Q: What is the target, and where does the binder sit?

A: The target is YhbS, a predicted bacterial N-acetyltransferase. The site is a patch of beta strands and neighboring loops, met by two helices of a 66-residue minibinder. All structures and binding outcomes here are computational estimates, not measurements.

Q: The target sequence is: MSYQLRPHTDADLPAMLACIRAAFAQYQGLLDPPSSAEQKTLEHVRAELRDAEALVAEQDGSLVGCVFLHRRAESVYIDRLSVLPSHRGLGIGDALLRALEKRARGQGARGLSLSVRLALEAQQDYYRRRGFAHASFGTHAGYAQPTYRNMFKPLTLASAQHEEAL

The starting binder is: SGEDEEKWKEYQPEGKNLAKFLEEIIELFLNTPRSDEEAQAEIALKATAFSNFLPDHIVRVRKFLQ

Co-folded model of the target and the binder:
């Protein structure tokens, strides 16, 4: 039996937090500034999801992945795409992104955006291969040089975009 | 409140980053030949991204400052 995707419920929040922490643990010591994921509490996650949604991946009754989507004025911002280390390589991350994109299109979003640390080349490549392009650099407070990039994937109607090109 | 101050610390860098993004787009537009199709497509993508990022940011800042 493969994994299943569904919207989150409030009961999922502890497992989602655990999944996020497990997924980001591999970056300890590699990020400057350090990831705040280690310091997030259940209340931080609940507060974040007051104005956001999440999709979860479940296998054999256990949560194995999640992703947050923040509906903005024009776009959906993707955050916290997480897959348990034990379940990587099974296409769960791709499935979460595809479901998120489908939901964003259904909401009328014109683009998907996300931020990825410059130190994490594999993550940048992962999104690049999935149609995200470099848009802009970002810098955390207290830093003189860029620390992350914002990446963007247009979601304009494909037929309308192709018609314009013709 | 302390919550408001914490959010403000997050939004300040976003505004500065957005301002730099606009400056980059303008500079690229002014300095890129029309005939460089690949570079022009990159500028167009950045402009499209900016047209999303700006209202996204403004709505959040206005909500915070009210």
């Amino acid at each position: 039996m493969s994994y299943q995707l569904r919207p989150h419920t409030d009961a999922d929040l502890p497992a989602m937090l655990a999944c996020i922490r497990a997924a980001f643990a591999q970056y300890q010591g590699l990020l400057d500034p350090p990831s705040s994921a280690e310091q997030k509490t259940l209340e931080h996650v609940r507060a974040e999801l007051r104005d956001a949604e999440a999709l979860v991946a479940e296998q054999d009754g256990s949560l194995v992945g999640c992703v947050f989507l923040h509906r903005r004025a024009e776009s959906v911002y993707i955050d916290r795409l997480s897959v348990l280390p034990s379940h990587r390589g099974l296409g769960i991350g791709d499935a979460l992104l595809r479901a998120l994109e489908k939901r964003a299109r259904g909401q009328g979003a014109r683009g998907l955006s996300l931020s990825v640390r410059l130190a994490l080349e594999a993550q940048q490549d992962y999104y690049r291969r999935r149609g995200f392009a470099h848009a802009s650099f970002g810098t955390h407070a207290g830093y003189a040089q860029p620390t992350y990039r914002n990446m963007f994937k247009p979601l304009t109607l494909a037929s309308a975009q192709h018609e314009e090109a013709l | 409140s302390g919550e408001d101050e914490e959010k403000w610390k997050e939004y300040q860098p976003e505004g500065k980053n957005l301002a730099k993004f606009l400056e980059e787009i303008i500079e690229l537009f002014l300095n890129t030949p029309r005939s460089d199709e690949e570079a022009q497509a990159e500028i167009a993508l950045k402009a499209t991204a900016f047209s999303n990022f700006l209202p996204d940011h403004i709505v959040r800042v206005r909500k915070f400052l009210q």

Each step mutates the incumbent, the best design so far. How does Asn52His fare?

A: Binder Asn52, in helix 2, lies against target Glu74, Ser75 and Phe152. The mutation comes out far behind in the prediction. No reliable pose emerges, but the ring may be too bulky here.

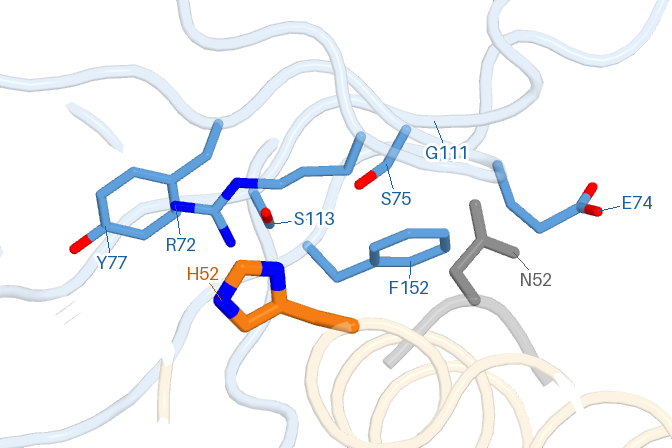
Asn52His overlaid on the incumbent's pose near target Glu74, Ser75 and Phe152, with the old side chain gray, the new one orange and target residues blue. The close-ups each come from a single predicted structure, whose polar contacts are dashed; the discussion ignores those that don't recur across predictions.

Q: What about Arg60Trp?

A: Binder Arg60 rests against target Arg72, although both are positive. Predicted affinity is much lower with tryptophan. The binder cannot be placed with confidence, so contacts don't explain why removing the like charge fails to help.

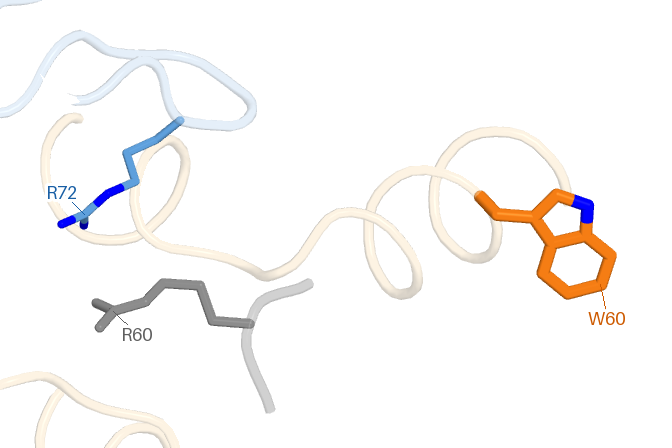
Arg60Trp overlaid on the incumbent's pose beside target Arg72.

Q: And Thr48Val?

A: Binder Thr48 touches target Phe152. The variant is a far poorer predicted binder, with no dependable pose. Valine is similar in shape, so threonine's hydroxyl may matter.

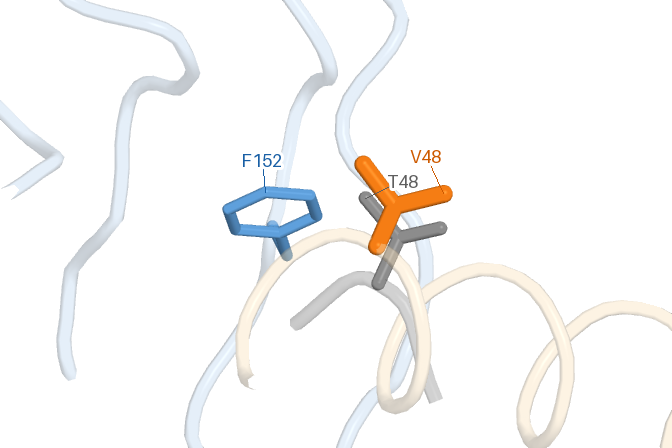
Thr48Val overlaid on the incumbent's pose beside target Phe152.

Q: What does Leu45Met do?

A: Binder Leu45 sits on target Ala133. The mutation is computed to be unfavorable. Its pose is uncertain, though flexible methionine may cost more to hold in place.

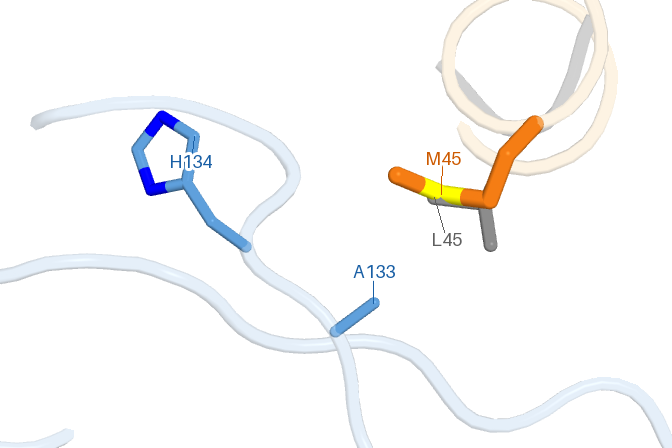
Leu45Met near target Ala133 and His134.

Q: How about Asn17Tyr, in helix 1?

A: Binder Asn17 contacts target Gly138 and hydrogen-bonds to Tyr148 and the Thr139 backbone. Tyrosine comes out far behind in the prediction. The placement is unresolved, but a large ring probably cannot reproduce the small amide's bonds.

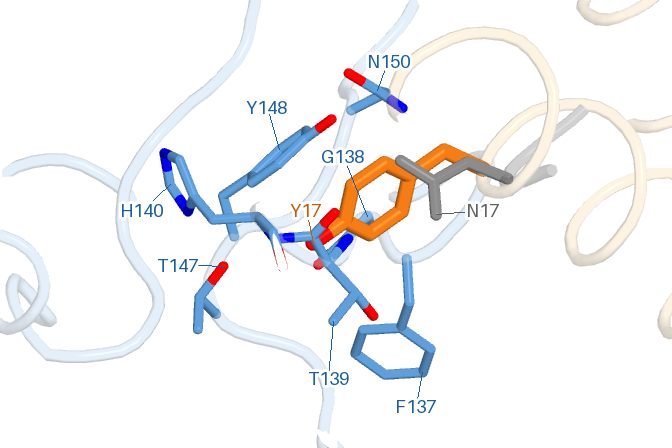
Asn17Tyr overlaid on the incumbent's pose near target Gly138, Thr139 and Tyr148.

Q: What happens with Phe53Leu?

A: Binder Phe53 covers target Ser113, Ala135, Asn150 and Phe152 on the strands. With leucine, predicted affinity is far lower. There is no trustworthy pose; presumably leucine cannot span the surface that the flat ring does.

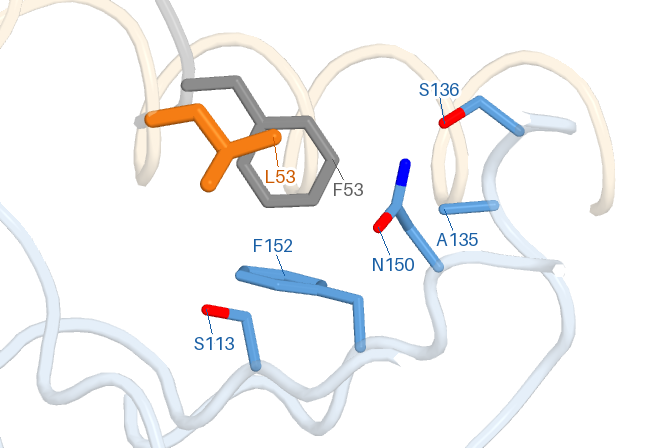
Phe53Leu overlaid on the incumbent's pose near target Ser113, Ala135, Asn150 and Phe152.

Q: And Arg60Phe?

A: This again replaces the binder arginine beside target Arg72. It is computed to be strongly unfavorable, and its pose is unsettled. Both aromatics fare badly, suggesting that the position prefers a flexible, polar side chain.

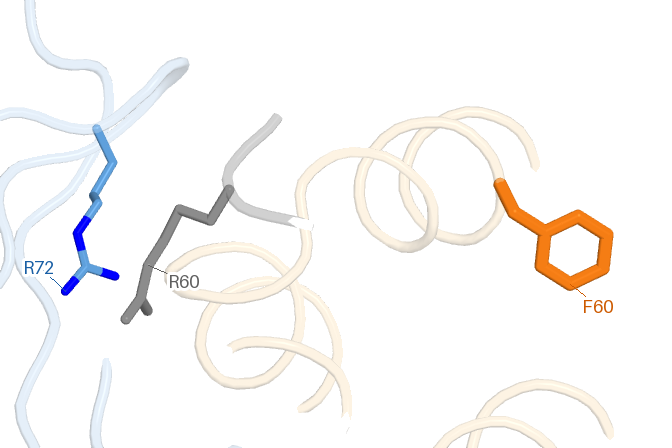
Arg60Phe overlaid on the incumbent's pose beside target Arg72.

Q: The start is still the incumbent. What does Asn52Val give?

A: It replaces the asparagine against target Glu74, Ser75 and Phe152. The variant is a far better predicted binder and becomes the incumbent. Valine keeps those neighbors and adds target Arg110, which also gains hydrogen bonds from binder Ser51, while helix 1 loses contacts with target Gly138, Thr139 and Ala141. A compact, nonpolar group probably fits beside Phe152 better than asparagine or histidine.

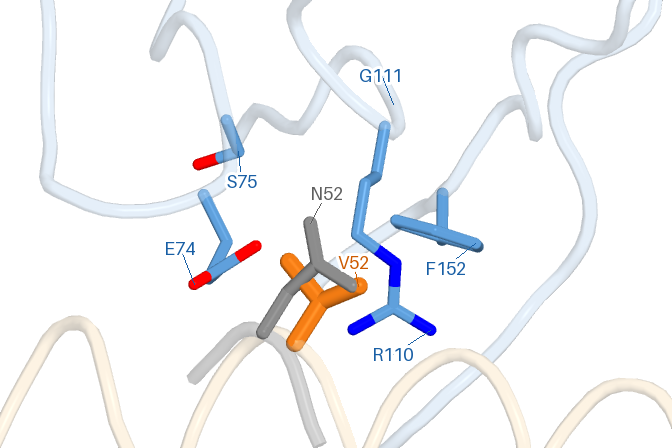
Asn52Val among target Glu74, Ser75, Arg110 and Phe152.

Q: How does Leu45Ile compare?

A: Binder Leu45 now touches target Pro154 as well as Ala133. Predicted affinity is lower after this step. Isoleucine retains only Ala133, perhaps because it branches closer to the backbone.

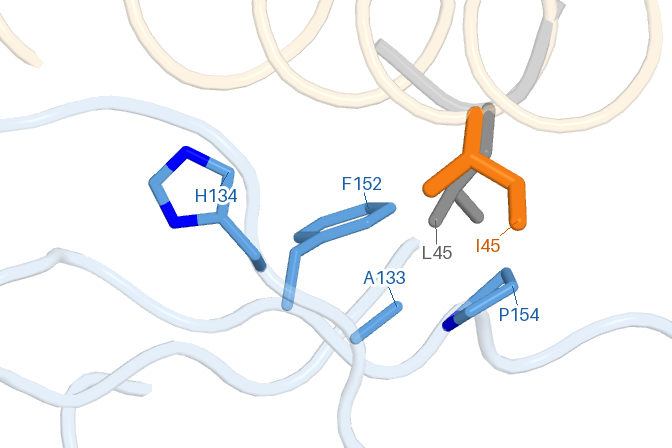
Leu45Ile near target Ala133 and Pro154.

Q: And Leu45Phe?

A: It replaces the same leucine against target Ala133 and Pro154. Phenylalanine comes out ahead in the prediction and is kept. It holds both contacts and adds target Ala135 and Phe152, so a broad, rigid ring seems to cover these strands better. Binder Asn17 also regains target Gly138 and Thr139, while binder Thr48 leaves Phe152.

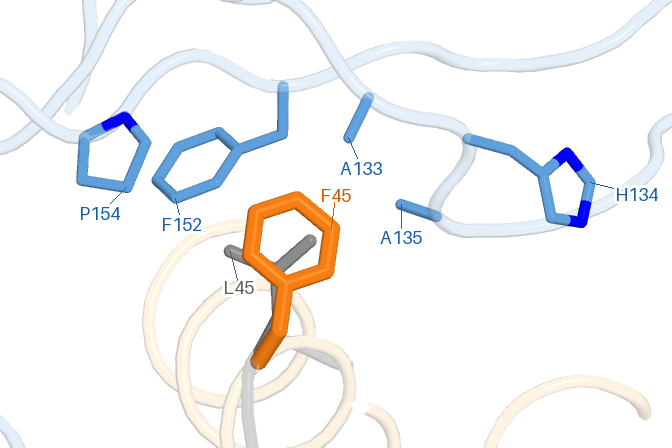
Leu45Phe near target Ala133, Ala135, Phe152 and Pro154.

Q: What about Pro13Gln?

A: Binder Pro13, in helix 1, only grazes target Thr139 and Ala141. The mutation is computed to be favorable and joins the incumbent. Glutamine lies along target Thr139, His140 and Ala141 and hydrogen-bonds to the Thr139 backbone. The gain could reflect its longer reach, or the removal of proline from a helix.

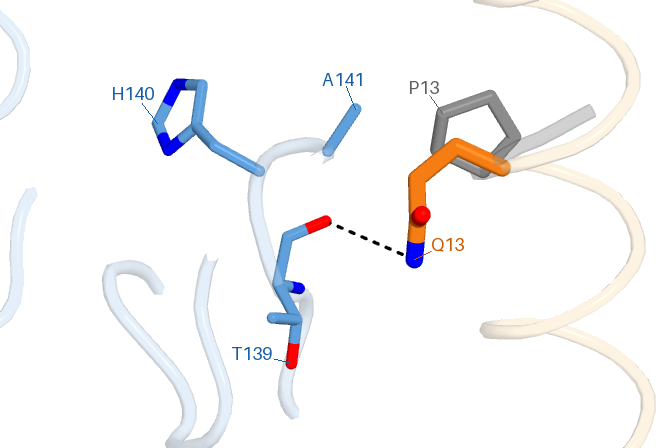
Pro13Gln beside target Thr139, His140 and Ala141.

Q: What does Val59Asp do?

A: Binder Val59 leans on target Ala73. Predicted affinity is about the same, so valine stays. Aspartate also touches Ala73, though binder Val52 loses target Ser75. The Ala73 contact apparently doesn't require a nonpolar side chain.

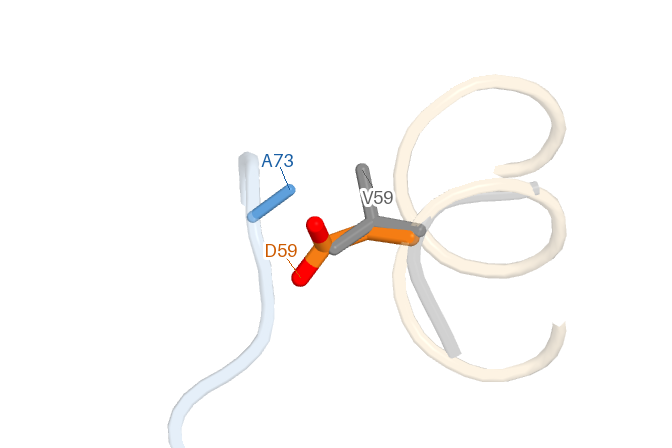
Val59Asp beside target Ala73.

Q: How does Asp56Asn fare?

A: Binder Asp56 nestles against target Arg72 and Glu74, hydrogen-bonding to the backbone of Ala73, Glu74 and Ser75 and to the Ser75 side chain. The variant is a poorer predicted binder. Asparagine loses the Ser75 backbone bond and the Glu74 packing, and binder Val52 parts from Ser75. Aspartate accepts hydrogen bonds through both oxygens, which probably suits the loop's backbone NH groups better.

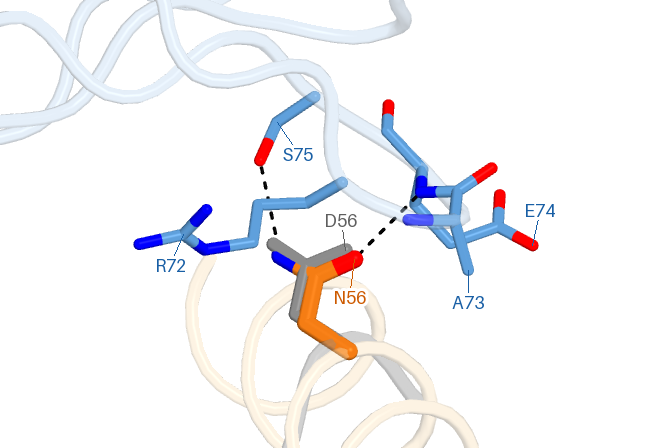
Asp56Asn at target Arg72, Ala73, Glu74 and Ser75.

Q: And Gln13Met?

A: Binder Gln13 runs along target Thr139 to Ala141, with a bond to the backbone. Methionine comes out about level in the prediction, and glutamine stays. The new side chain touches only Ala141, suggesting that replacing proline or reaching Ala141 matters more than the hydrogen bond.

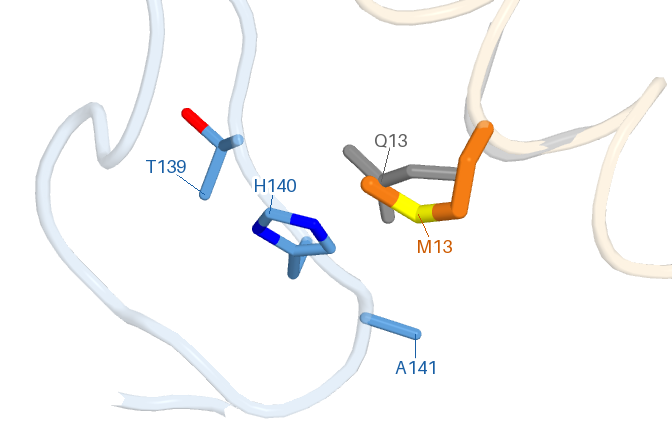
Gln13Met beside target Thr139, His140 and Ala141.

Q: What happens with Ser51Arg?

A: Binder Ser51 hydrogen-bonds to target Arg110. The mutation is computed to be roughly neutral and is not kept. Arginine loses that bond and merely brushes target Glu74, while binder Val52 loses target Ser75 and Arg110. The serine's bond therefore looks dispensable.

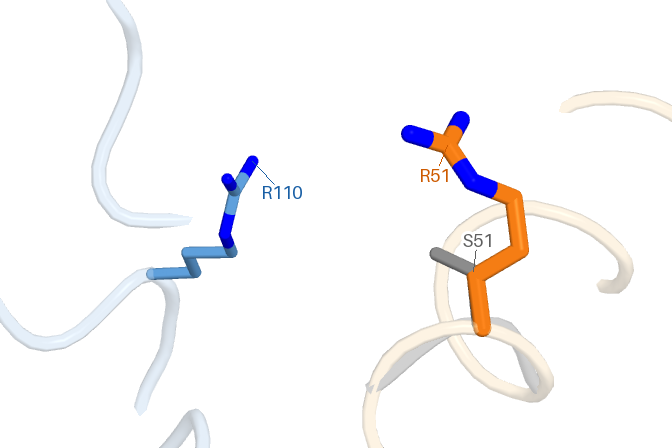
Ser51Arg beside target Arg110.

Q: How about Asp56Ile?

A: This replaces the binder aspartate bonded to target Ala73, Glu74 and Ser75. Predicted affinity is much lower. Isoleucine touches target Arg72 and Tyr77, but its side chain cannot hydrogen-bond, the likely cause. Binder Gln13 and Val52 also lose contacts, and a new salt bridge from binder Lys63 to target Asp51 does not compensate.

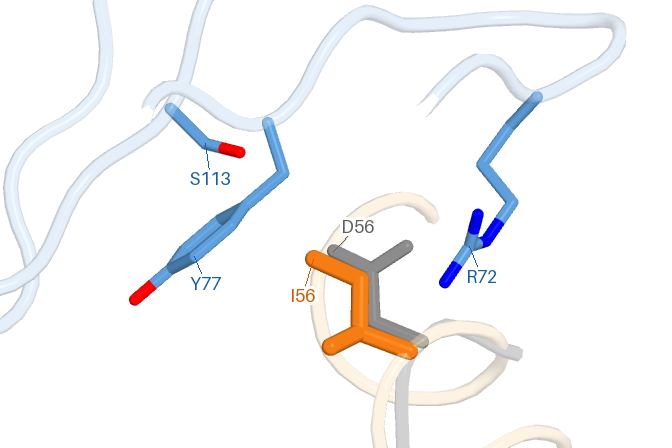
Asp56Ile near target Arg72, Tyr77 and Ser113, with the incumbent overlaid on the variant's pose.

Q: And Asp56Gly?

A: It removes the same side chain from the target's Arg72 to Ser75 loop region. This step comes out far behind in the prediction. Glycine scarcely reaches target Ala73, and binder Pro55 and Val59 lose their contacts with the loop. The missing hydrogen bonds probably matter again, and glycine may also loosen the helix.

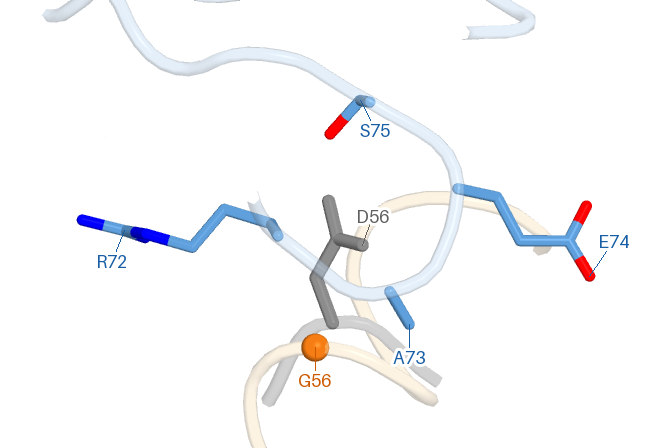
Asp56Gly at target Arg72, Ala73, Glu74 and Ser75.

Q: Which design is best overall?

A: The incumbent carrying Asn52Val, Leu45Phe and Pro13Gln is a far better predicted binder than the start, and its interface is modelled with confidence.

Its sequence is: SGEDEEKWKEYQQEGKNLAKFLEEIIELFLNTPRSDEEAQAEIAFKATAFSVFLPDHIVRVRKFLQ

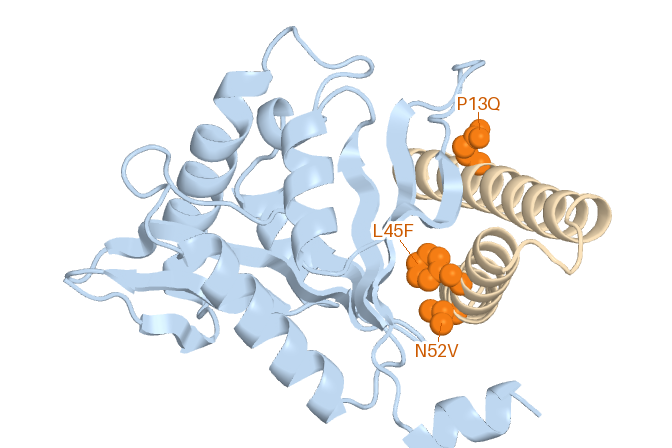
The final complex, with the target pale blue, the binder pale orange and the side chains from Pro13Gln, Leu45Phe and Asn52Val as orange spheres.

Q: What does this target want from a binder?

A: The predictions favor nonpolar cover from helix 2 over the strands around target Ala135 and Phe152: aromatic rings at binder positions 45 and 53, and a compact valine at 52. At the loops they favor short hydrogen-bonding side chains, with binder Asp56 holding target Ala73 to Ser75, and binder Asn17 linking target Thr139 to nearby Tyr148. Binder position 13 does about equally well with glutamine or methionine, and 51 and 59 each tolerate the one alternative tried.

In the binder, the predictions disfavor proline at 13, tyrosine at 17, methionine or isoleucine at 45, valine at 48, histidine at 52, leucine at 53 and the aromatics tried at 60. They also disfavor every tested replacement of Asp56, most strongly those with no side chain able to hydrogen-bond to the target's loop.